Side-chain changes at the interface of a nanobody with a DUF2200 protein

The target is a DUF2200 domain-containing protein from Agarivorans, or possibly one domain of it. The site is largely helical and mixes nonpolar side chains with polar and charged ones.

Target sequence: MKSTQEQDDQIANMVFSKIYPLYLTKVEKKARTSNELNQVISWLTGYSEAVLQKHINGSATFEAFFADATINPNAKLITGKICGYKVEEIDNPITQQVRYLDKLVDELAKGHELKKILRSA

Starting nanobody: QVQLQESGGGLVQAGGSLRLSCAASGSTFYINNMGWYRQAPGKQRELVAHSLKSGRTNYADSVKGRFTISRDNAKNTVYLQMNSLKPEDTAVYYCNAKPLIGIDDDDDYWGQGTQVTVSS

Backbone model:
């Protein structure tokens, strides 16, 4: 299913620091930790803990957040549905990167092992 | 959990006005597009209006020019101002939250509904 330009624009303009606490709540409800969440985000983005903390306390949109990231080359191994879309079929790069994050967070909340979440070739 | 609380329904004479409110909890407005649907007895639920996170609004043709959707992000509340009401507008009106991002379930969230009855 293809996303619309309007949906892509809405997602790109969401502020990472407003979404992070919601991801944290989602995973903590399932007995996962902020450390595990941050490892997932750092794996996906290449951000150090210091840079990630700056974003957690900052004002970057997802567009800016992902524009400065070095996306893990194994992110392409992330497949499956989230929010009704197959992640591997998403055309818009920013939307796809957000859906990569959504998918990894969802897997963390579902009790998957961290070493399996963090894809290796 | 997303929780939606509608209010403002009731009985009104044709030509009158009502204002529906839908209060959401937490961060619901930030992660969802908000809207109003209605369902008359024996009919399918139908879209009345959307208020997108971007600020864009869309209306069903049957209500254009008469209904106005608006949102107050500070109060986490979406409103439906219904003017020039007709007996055909009689329905249960439902608040709807449609997810933009994978925080909660992927499905839409629905309020419990509020009855609007327009008498002639």
């Amino acid at each position: 299913m293809k996303s619309t330009q309007e949906q892509d624009d809405q997602i790109a303009n969401m502020v990472f620091s407003k979404i992070y606490p919601l991801y944290l709540t989602k995973v903590e409800k399932k007995a996962r930790t902020s450390n595990e969440l941050n490892q997932v985000i750092s794996w996906l983005t290449g951000y150090s803990e210091a840079v990630l903390q700056k974003h957690i306390n900052g004002s970057a949109t997802f567009e800016a957040f992902f524009a400065d990231a070095t996306i893990n080359p194994n992110a392409k191994l992330i497949t499956g549905k989230i929010c009704g879309y197959k992640v591997e079929e998403i055309d818009n790069p920013i939307t796809q990167q957000v859906r990569y994050l959504d998918k990894l967070v969802d897997e963390l909340a579902k009790g998957h092992e961290l070493k399996k979440i963090l894809r290796s070739a | 959990q997303v929780q939606l609380q509608e209010s403002g329904g009731g009985l009104v004479q044709a030509g009158g006005s009502l204002r529906l409110s839908c209060a959401a909890s937490g961060s619901t407005f930030y992660i969802n597009n908000m809207g109003w649907y209605r369902q008359a007895p024996g009919k399918q639920r139908e879209l009345v209006a959307h208020s997108l996170k971007s600020g864009r609004t869309n209306y069903a043709d049957s209500v254009k020019g008469r209904f106005t959707i608006s949102r107050d992000n500070a109060k986490n509340t979406v409103y439906l101002q219904m003017n020039s009401l007709k007996p055909e507008d009689t329905a249960v009106y439902y608040c709807n939250a449609k997810p933009l991002i994978g925080i909660d379930d992927d499905d839409d969230y629905w309020g419990q509904g509020t009855q609007v009855t327009v008498s002639s």

All structures and effects described here are computed, with each outcome decided by a prediction of the interface and not by an experiment. Each variant is compared with its parent, the best design up to that point. Numbering is sequential along each chain rather than by an antibody scheme, and residues belong to the binder unless identified as the target's.

1. Serine in place of Leu100, with threonine in place of Ile101, is predicted to diminish binding greatly. In the parent's CDR3, Leu100 rests against target Gln10, while Ile101 reaches a nonpolar cluster of target Met14, Ile19, Phe62 and Val98. The variant has no reliable pose, plausibly because small polar side chains cover this surface poorly.

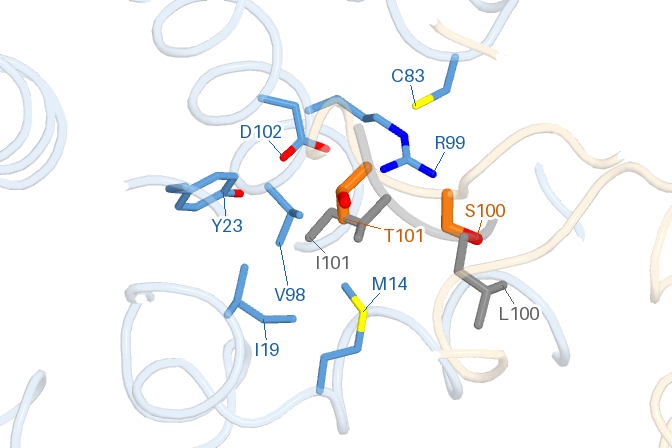
Serine in place of Leu100 and threonine in place of Ile101 near target Met14, Ile19 and Arg99, with old side chains gray, new ones orange and target residues blue. These views use one predicted model apiece and draw its polar contacts as dashes; the description keeps to bonds found in a majority of the models.

2. With tyrosine in place of Ile101 and leucine in place of Asp106, the variant comes out far behind in the prediction. It cannot be placed with confidence. Tyrosine may be too bulky for the nonpolar cluster, and a leucine side chain cannot reproduce Asp106's hydrogen bond to the backbone of target Cys83.

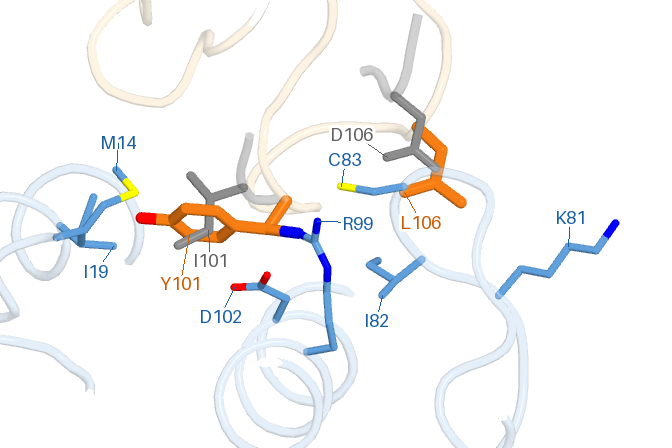
Tyrosine in place of Ile101 and leucine in place of Asp106, with target Met14, Ile19 and Cys83.

3. Valine in place of Ile101 and proline in place of Ile103 make the nanobody much less likely to bind, by the model. Ile103 lies against target Leu22 and Tyr23 in the parent. No dependable pose remains, perhaps because valine offers less nonpolar surface while proline restricts the loop's backbone.

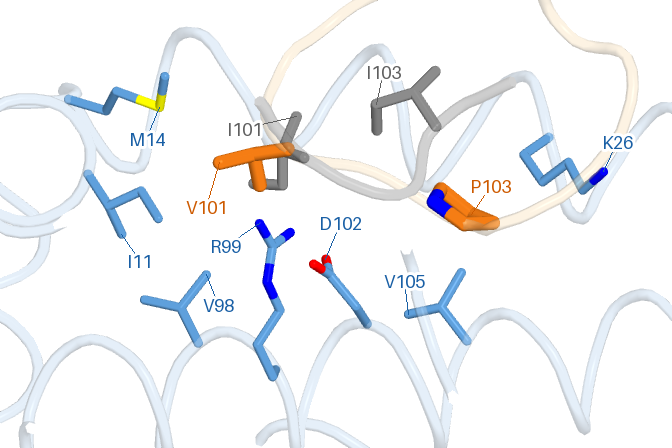
Valine in place of Ile101 and proline in place of Ile103, with target Met14, Lys26 and Val98.

4. Arginine in place of Lys53, with lysine in place of Gly102, is predicted to stabilize the complex. Lys102 keeps glycine's backbone hydrogen bonds to target Lys26 and Asp102, adding contact with target Ile82 and a salt bridge to target Asp106, although the like-charged target Lys110 is close. In CDR2, Arg53 still touches target Met14 and gains a backbone hydrogen bond to target Gln10. Together these gains appear to outweigh Ile101's loss of contact with target Phe62 and Val98. This variant becomes the parent.

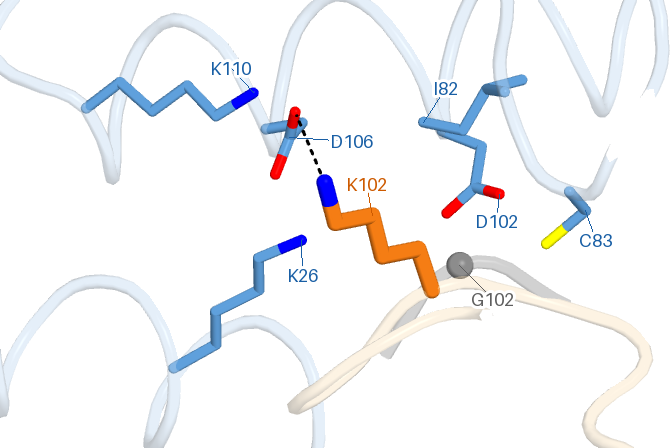
Lysine in place of Gly102, with target Ile82, Asp106 and Lys110.

5. Lysine in place of Arg56 and leucine in place of Ile103 leave predicted binding about the same. Position 56 loses its salt bridge to target Glu6 but stays in contact. Leu103 only grazes target Leu22 and Lys26, where isoleucine rests on target Leu22 and Tyr23, and Ile101 leaves target Met14. The contacts do not explain why these losses cost so little. Neither change is kept.

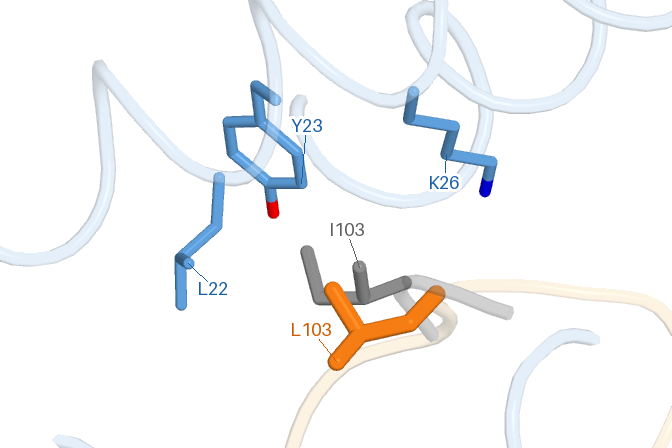
Leucine in place of Ile103, with target Leu22, Tyr23 and Lys26.

6. The variant with glutamine in place of Arg53 and glutamate in place of Ile101 underperforms severely in silico. The parent's Ile101 sits among target Met14, Ile19, Tyr23 and Asp102, so a carboxylate there would face both nonpolar groups and a like charge. This may explain the lack of a credible pose, though losing Arg53 could contribute.

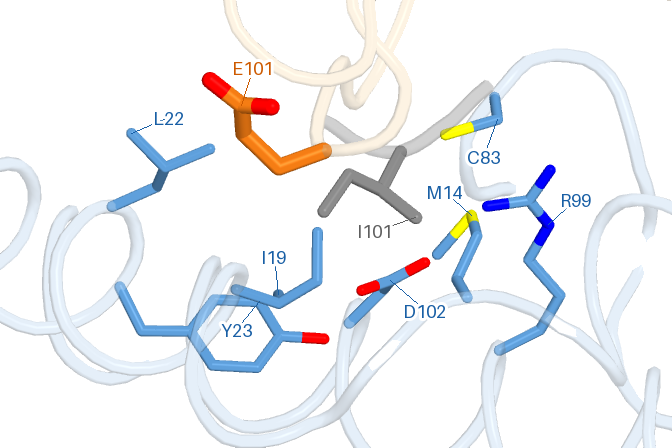
Glutamate in place of Ile101, with target Met14, Ile19, Tyr23 and Asp102.

7. Glutamine in place of Tyr30, with aspartate in place of Ile101, is predicted to destabilize the complex greatly. In the parent's CDR1, Tyr30 covers target Met14, Lys18 and Ile19 and hydrogen-bonds to the backbone of target Val15. Again no reliable pose emerges, consistent with polar groups being poor substitutes on this largely nonpolar surface.

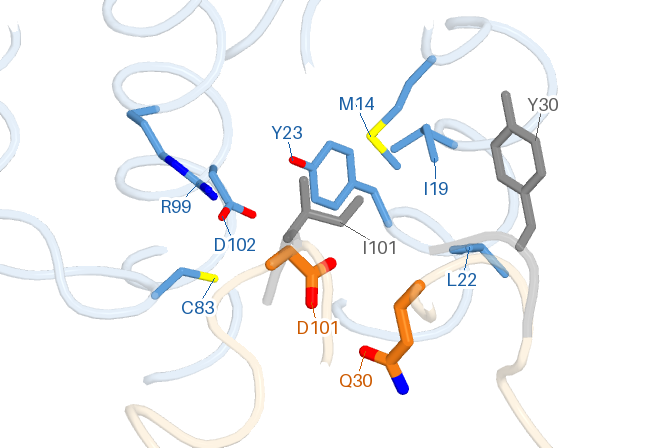
Glutamine in place of Tyr30 and aspartate in place of Ile101, laid onto the parent's pose, with target Met14, Ile19 and Asp102.

8. With glutamine in place of Leu52 and proline in place of Leu100, the design comes out behind in the prediction. Gln52 gives up leucine's contact with target Glu6. Pro100 retains target Met14 and the backbone hydrogen bond to target Arg99, but no longer reaches target Gln10. Tyr30 and Arg53 also lose contacts, and new backbone hydrogen bonds from Tyr30 and Ser54 apparently do not compensate.

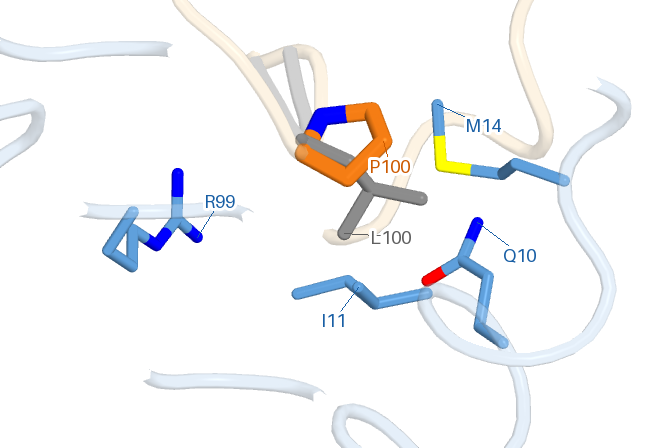
Proline in place of Leu100, with target Gln10, Met14 and Arg99.

9. Aspartate in place of Lys102, with methionine in place of Asp106, comes out roughly level in the prediction. Reversing the charge exchanges a salt bridge to target Asp106 for one to target Lys26. Either charge finds both a partner and a like-charged neighbor, which may explain the tolerance. Met106 touches target Cys83 without the former hydrogen bond. The parent is retained.

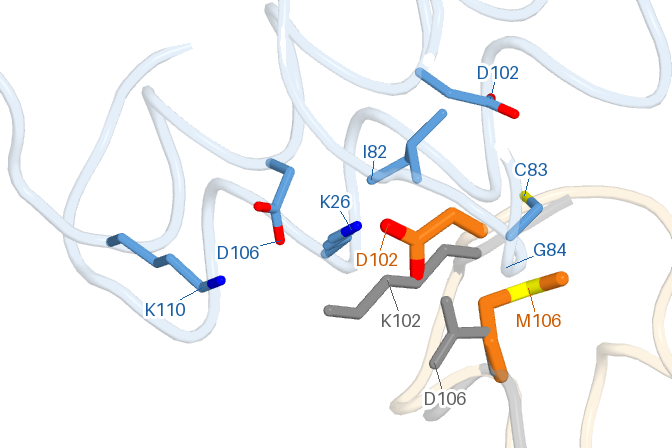
Aspartate in place of Lys102 and methionine in place of Asp106, with target Lys26, Cys83 and Asp106.

10. Phenylalanine in place of Tyr30 and tyrosine in place of Ile31 are predicted to diminish binding sharply. Phe30 lacks the hydroxyl needed to bond with target Val15 and makes no lasting contact at all. Tyr31 keeps target Met14 and adds target Ile19, while Arg53 loses target Gln10 and Met14. The new ring at 31 may displace its neighbor from the patch.

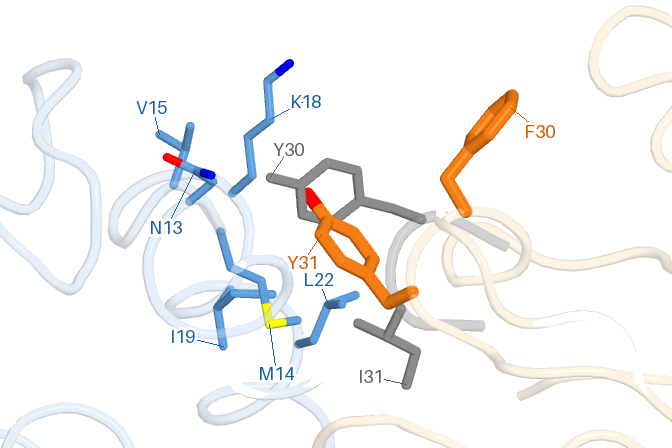
Phenylalanine in place of Tyr30 and tyrosine in place of Ile31, with target Met14, Val15 and Ile19.

11. Given aspartate in place of Tyr30 and valine in place of Ile101, the nanobody is less likely to bind, by the model. Asp30 merely brushes target Lys18, the shorter Val101 falls out of reach of target Tyr23, and Arg53 loses its bond to target Gln10. Reduced nonpolar coverage is a likely cause.

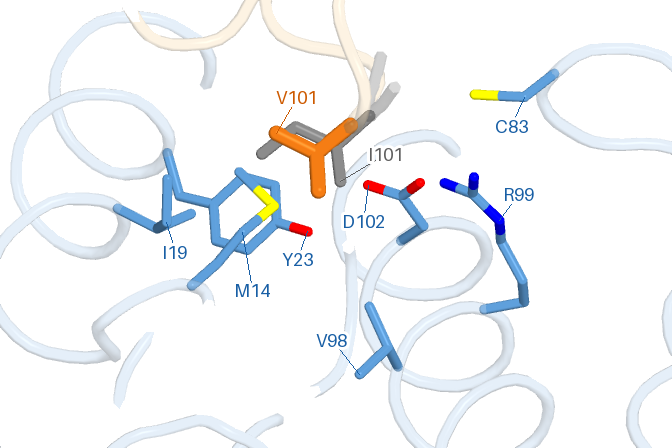
Valine in place of Ile101, with target Met14, Ile19 and Tyr23.

12. Leucine in place of Arg53, with valine in place of Lys102, underperforms by a wide margin in silico. Leu53 touches target Gln10 but loses the hydrogen bond to it and the contact with target Met14. Val102 meets target Ile82, Cys83 and Asp102, without lysine's salt bridge or backbone hydrogen bonds. Glycine, lysine and aspartate all keep the backbone bond to target Lys26, so branched valine may distort the loop.

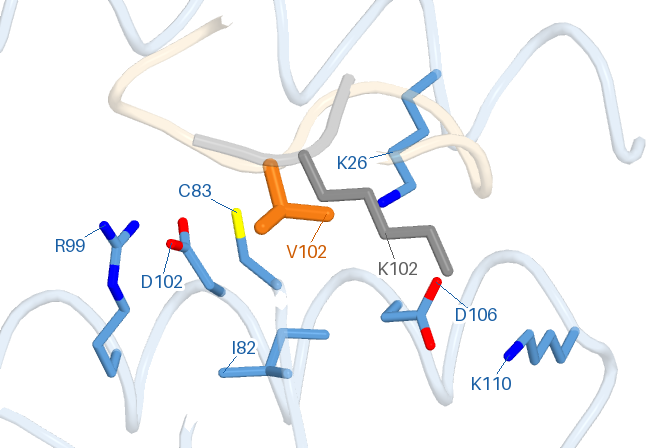
Valine in place of Lys102, with target Lys26, Ile82 and Asp102.

13. Isoleucine in place of Tyr30 and proline in place of Asp106 are predicted to boost binding. Ile30 touches only target Met14, Pro106 gives up target Cys83, and Arg53 loses target Gln10 and Met14. The benefit may be indirect, since CDR1 now lays Ser27 against target Leu22 and Phe29 against target Lys18 and Ile19. Both changes pass into the new parent.

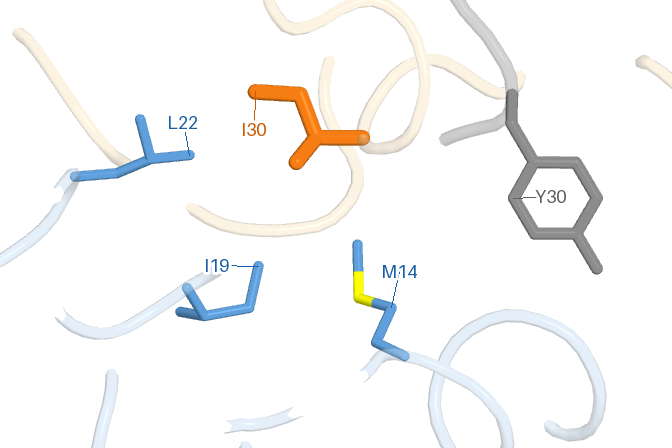
Isoleucine in place of Tyr30, with the old binder laid onto the new pose beside target Met14, Ile19 and Leu22.

14. With proline in place of Leu100 and valine in place of Ile103, the variant falls far behind in the prediction. The parent's Leu100 now spans target Gln7, Gln10, Ile11 and Met14, whereas proline reaches only target Gln10 and Met14. Val103 adds target Tyr23, but Ser27 leaves target Leu22 and Phe29 leaves target Lys18, suggesting a looser fit in both loops.

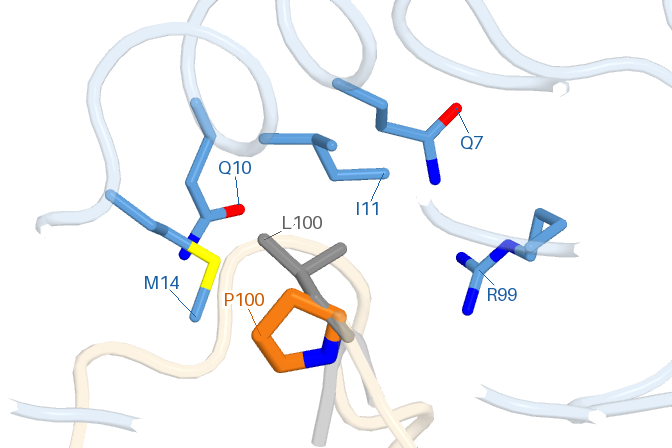
Proline in place of Leu100, with target Gln7, Gln10, Ile11 and Met14.

15. Tyrosine in place of Asn32, with phenylalanine in place of Ile101, is predicted to destabilize the complex severely. Tyr32 loses asparagine's contact with target Gln10. Phe101 gains target Met14, Phe62 and Val98 while leaving target Tyr23, but the pose shifts and Ser27 and Phe29 lose their packing. Filling the nonpolar cluster may come at CDR1's expense, although either change could drive the shift.

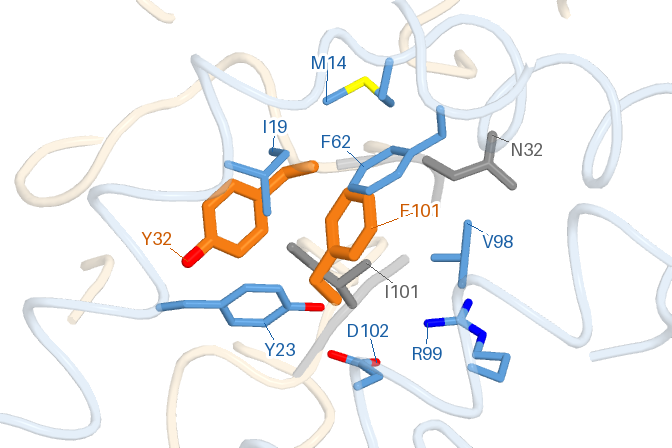
Tyrosine in place of Asn32 and phenylalanine in place of Ile101, with target Met14, Phe62 and Val98.

16. Proline in place of Ser27 and arginine in place of Asn32 make binding far less likely, by the model. The old contacts, with target Leu22 and Gln10 respectively, disappear. The binder shifts, and although Asn33 gains a hydrogen bond to target Gln10, Phe29 leaves target Lys18 and Ile19. The seating of CDR1 again seems to matter.

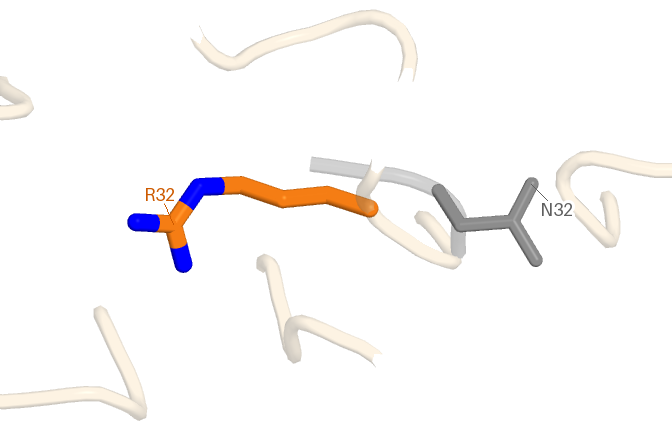
Arginine in place of Asn32, with the old binder laid onto the new pose and no target residue near enough to draw.

17. The variant with glutamate in place of Ser54 and threonine in place of Leu100 underperforms in silico. Ser54 hydrogen-bonds to target Glu6, whereas Glu54 makes a backbone bond but brings a like charge alongside it. Thr100 hydrogen-bonds to target Gln10 while giving up leucine's packing there and on target Gln7. Repulsion and reduced packing may both contribute.

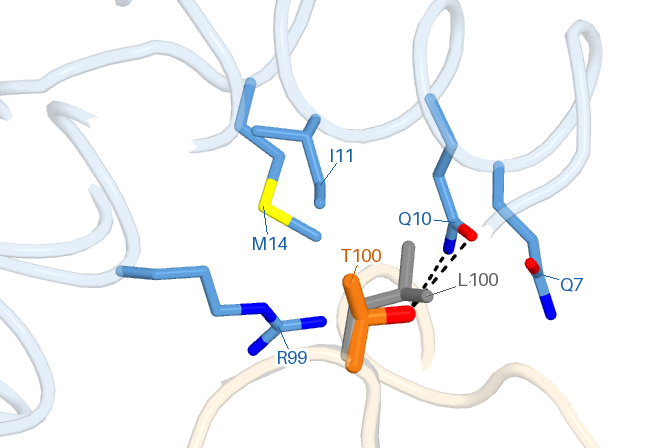
Threonine in place of Leu100, with target Gln7, Gln10, Ile11 and Met14.

18. Asparagine in place of Leu52, with isoleucine in place of Leu100, is predicted to boost binding greatly. Both keep their predecessors' partners: target Glu6 for Asn52, and target Gln7, Gln10, Ile11, Met14 and Arg99 for Ile100. Elsewhere, Asn32 gains a hydrogen bond to target Gln7 and Arg53 meets target Gln10, while Asp105 loses a salt bridge to target Lys30. A closer fit to the target's N-terminal helix is plausible, but the contacts do not fully explain so large a gain. Both changes are kept.

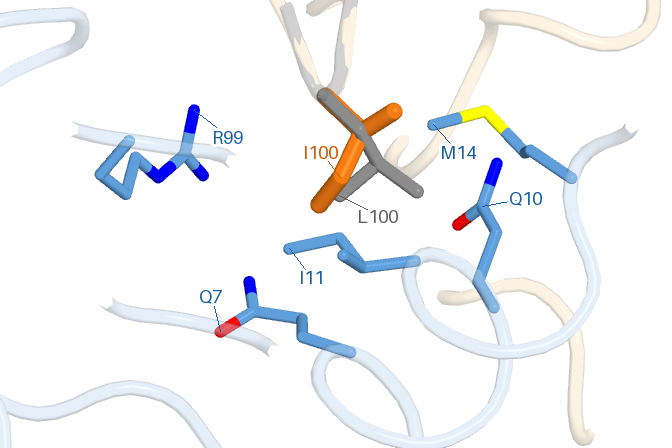
Isoleucine in place of Leu100, with target Gln7, Gln10, Ile11 and Met14.

Variant 18 is the best design overall, coming out far ahead of the start in the prediction, with a confidently modelled interface. It carries Ile30, Asn52, Arg53, Ile100, Lys102 and Pro106.

Final sequence: QVQLQESGGGLVQAGGSLRLSCAASGSTFIINNMGWYRQAPGKQRELVAHSNRSGRTNYADSVKGRFTISRDNAKNTVYLQMNSLKPEDTAVYYCNAKPIIKIDDPDDYWGQGTQVTVSS

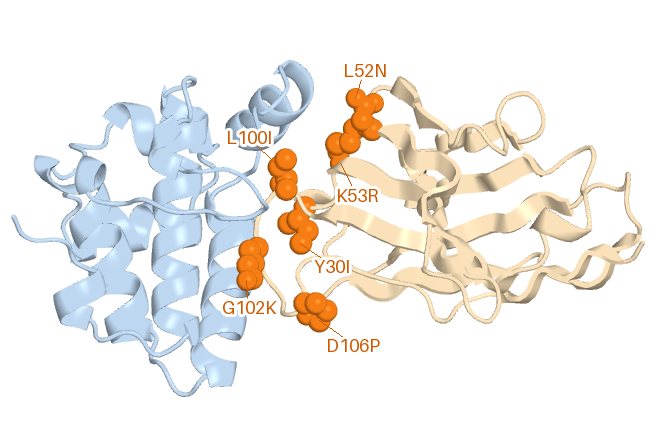
The final complex, with the target pale blue, the binder pale orange and side chains that differ from the start as orange spheres.

Because all changes come in pairs, preferences at single positions remain inferences. The predictions favor a CDR3 with branched nonpolar side chains: Ile100 along target Gln7 to Met14, Ile101 against target Ile19 and Tyr23, and Ile103, where leucine is tolerated, beside target Leu22. Position 102 accepts either charge in variants that keep a salt bridge and the backbone hydrogen bond to target Lys26. Around this core, the predictions favor Ser27 and Phe29 seated on the helix bearing target Lys18, Ile19 and Leu22, and small neutral polar residues at 32, 52 and 54 facing target Glu6, Gln7 and Gln10, supported by Arg53. They disfavor every tested replacement of Ile101, proline or small polar residues at 100, valine at 102, bulky residues at 32, and an added acid beside target Glu6.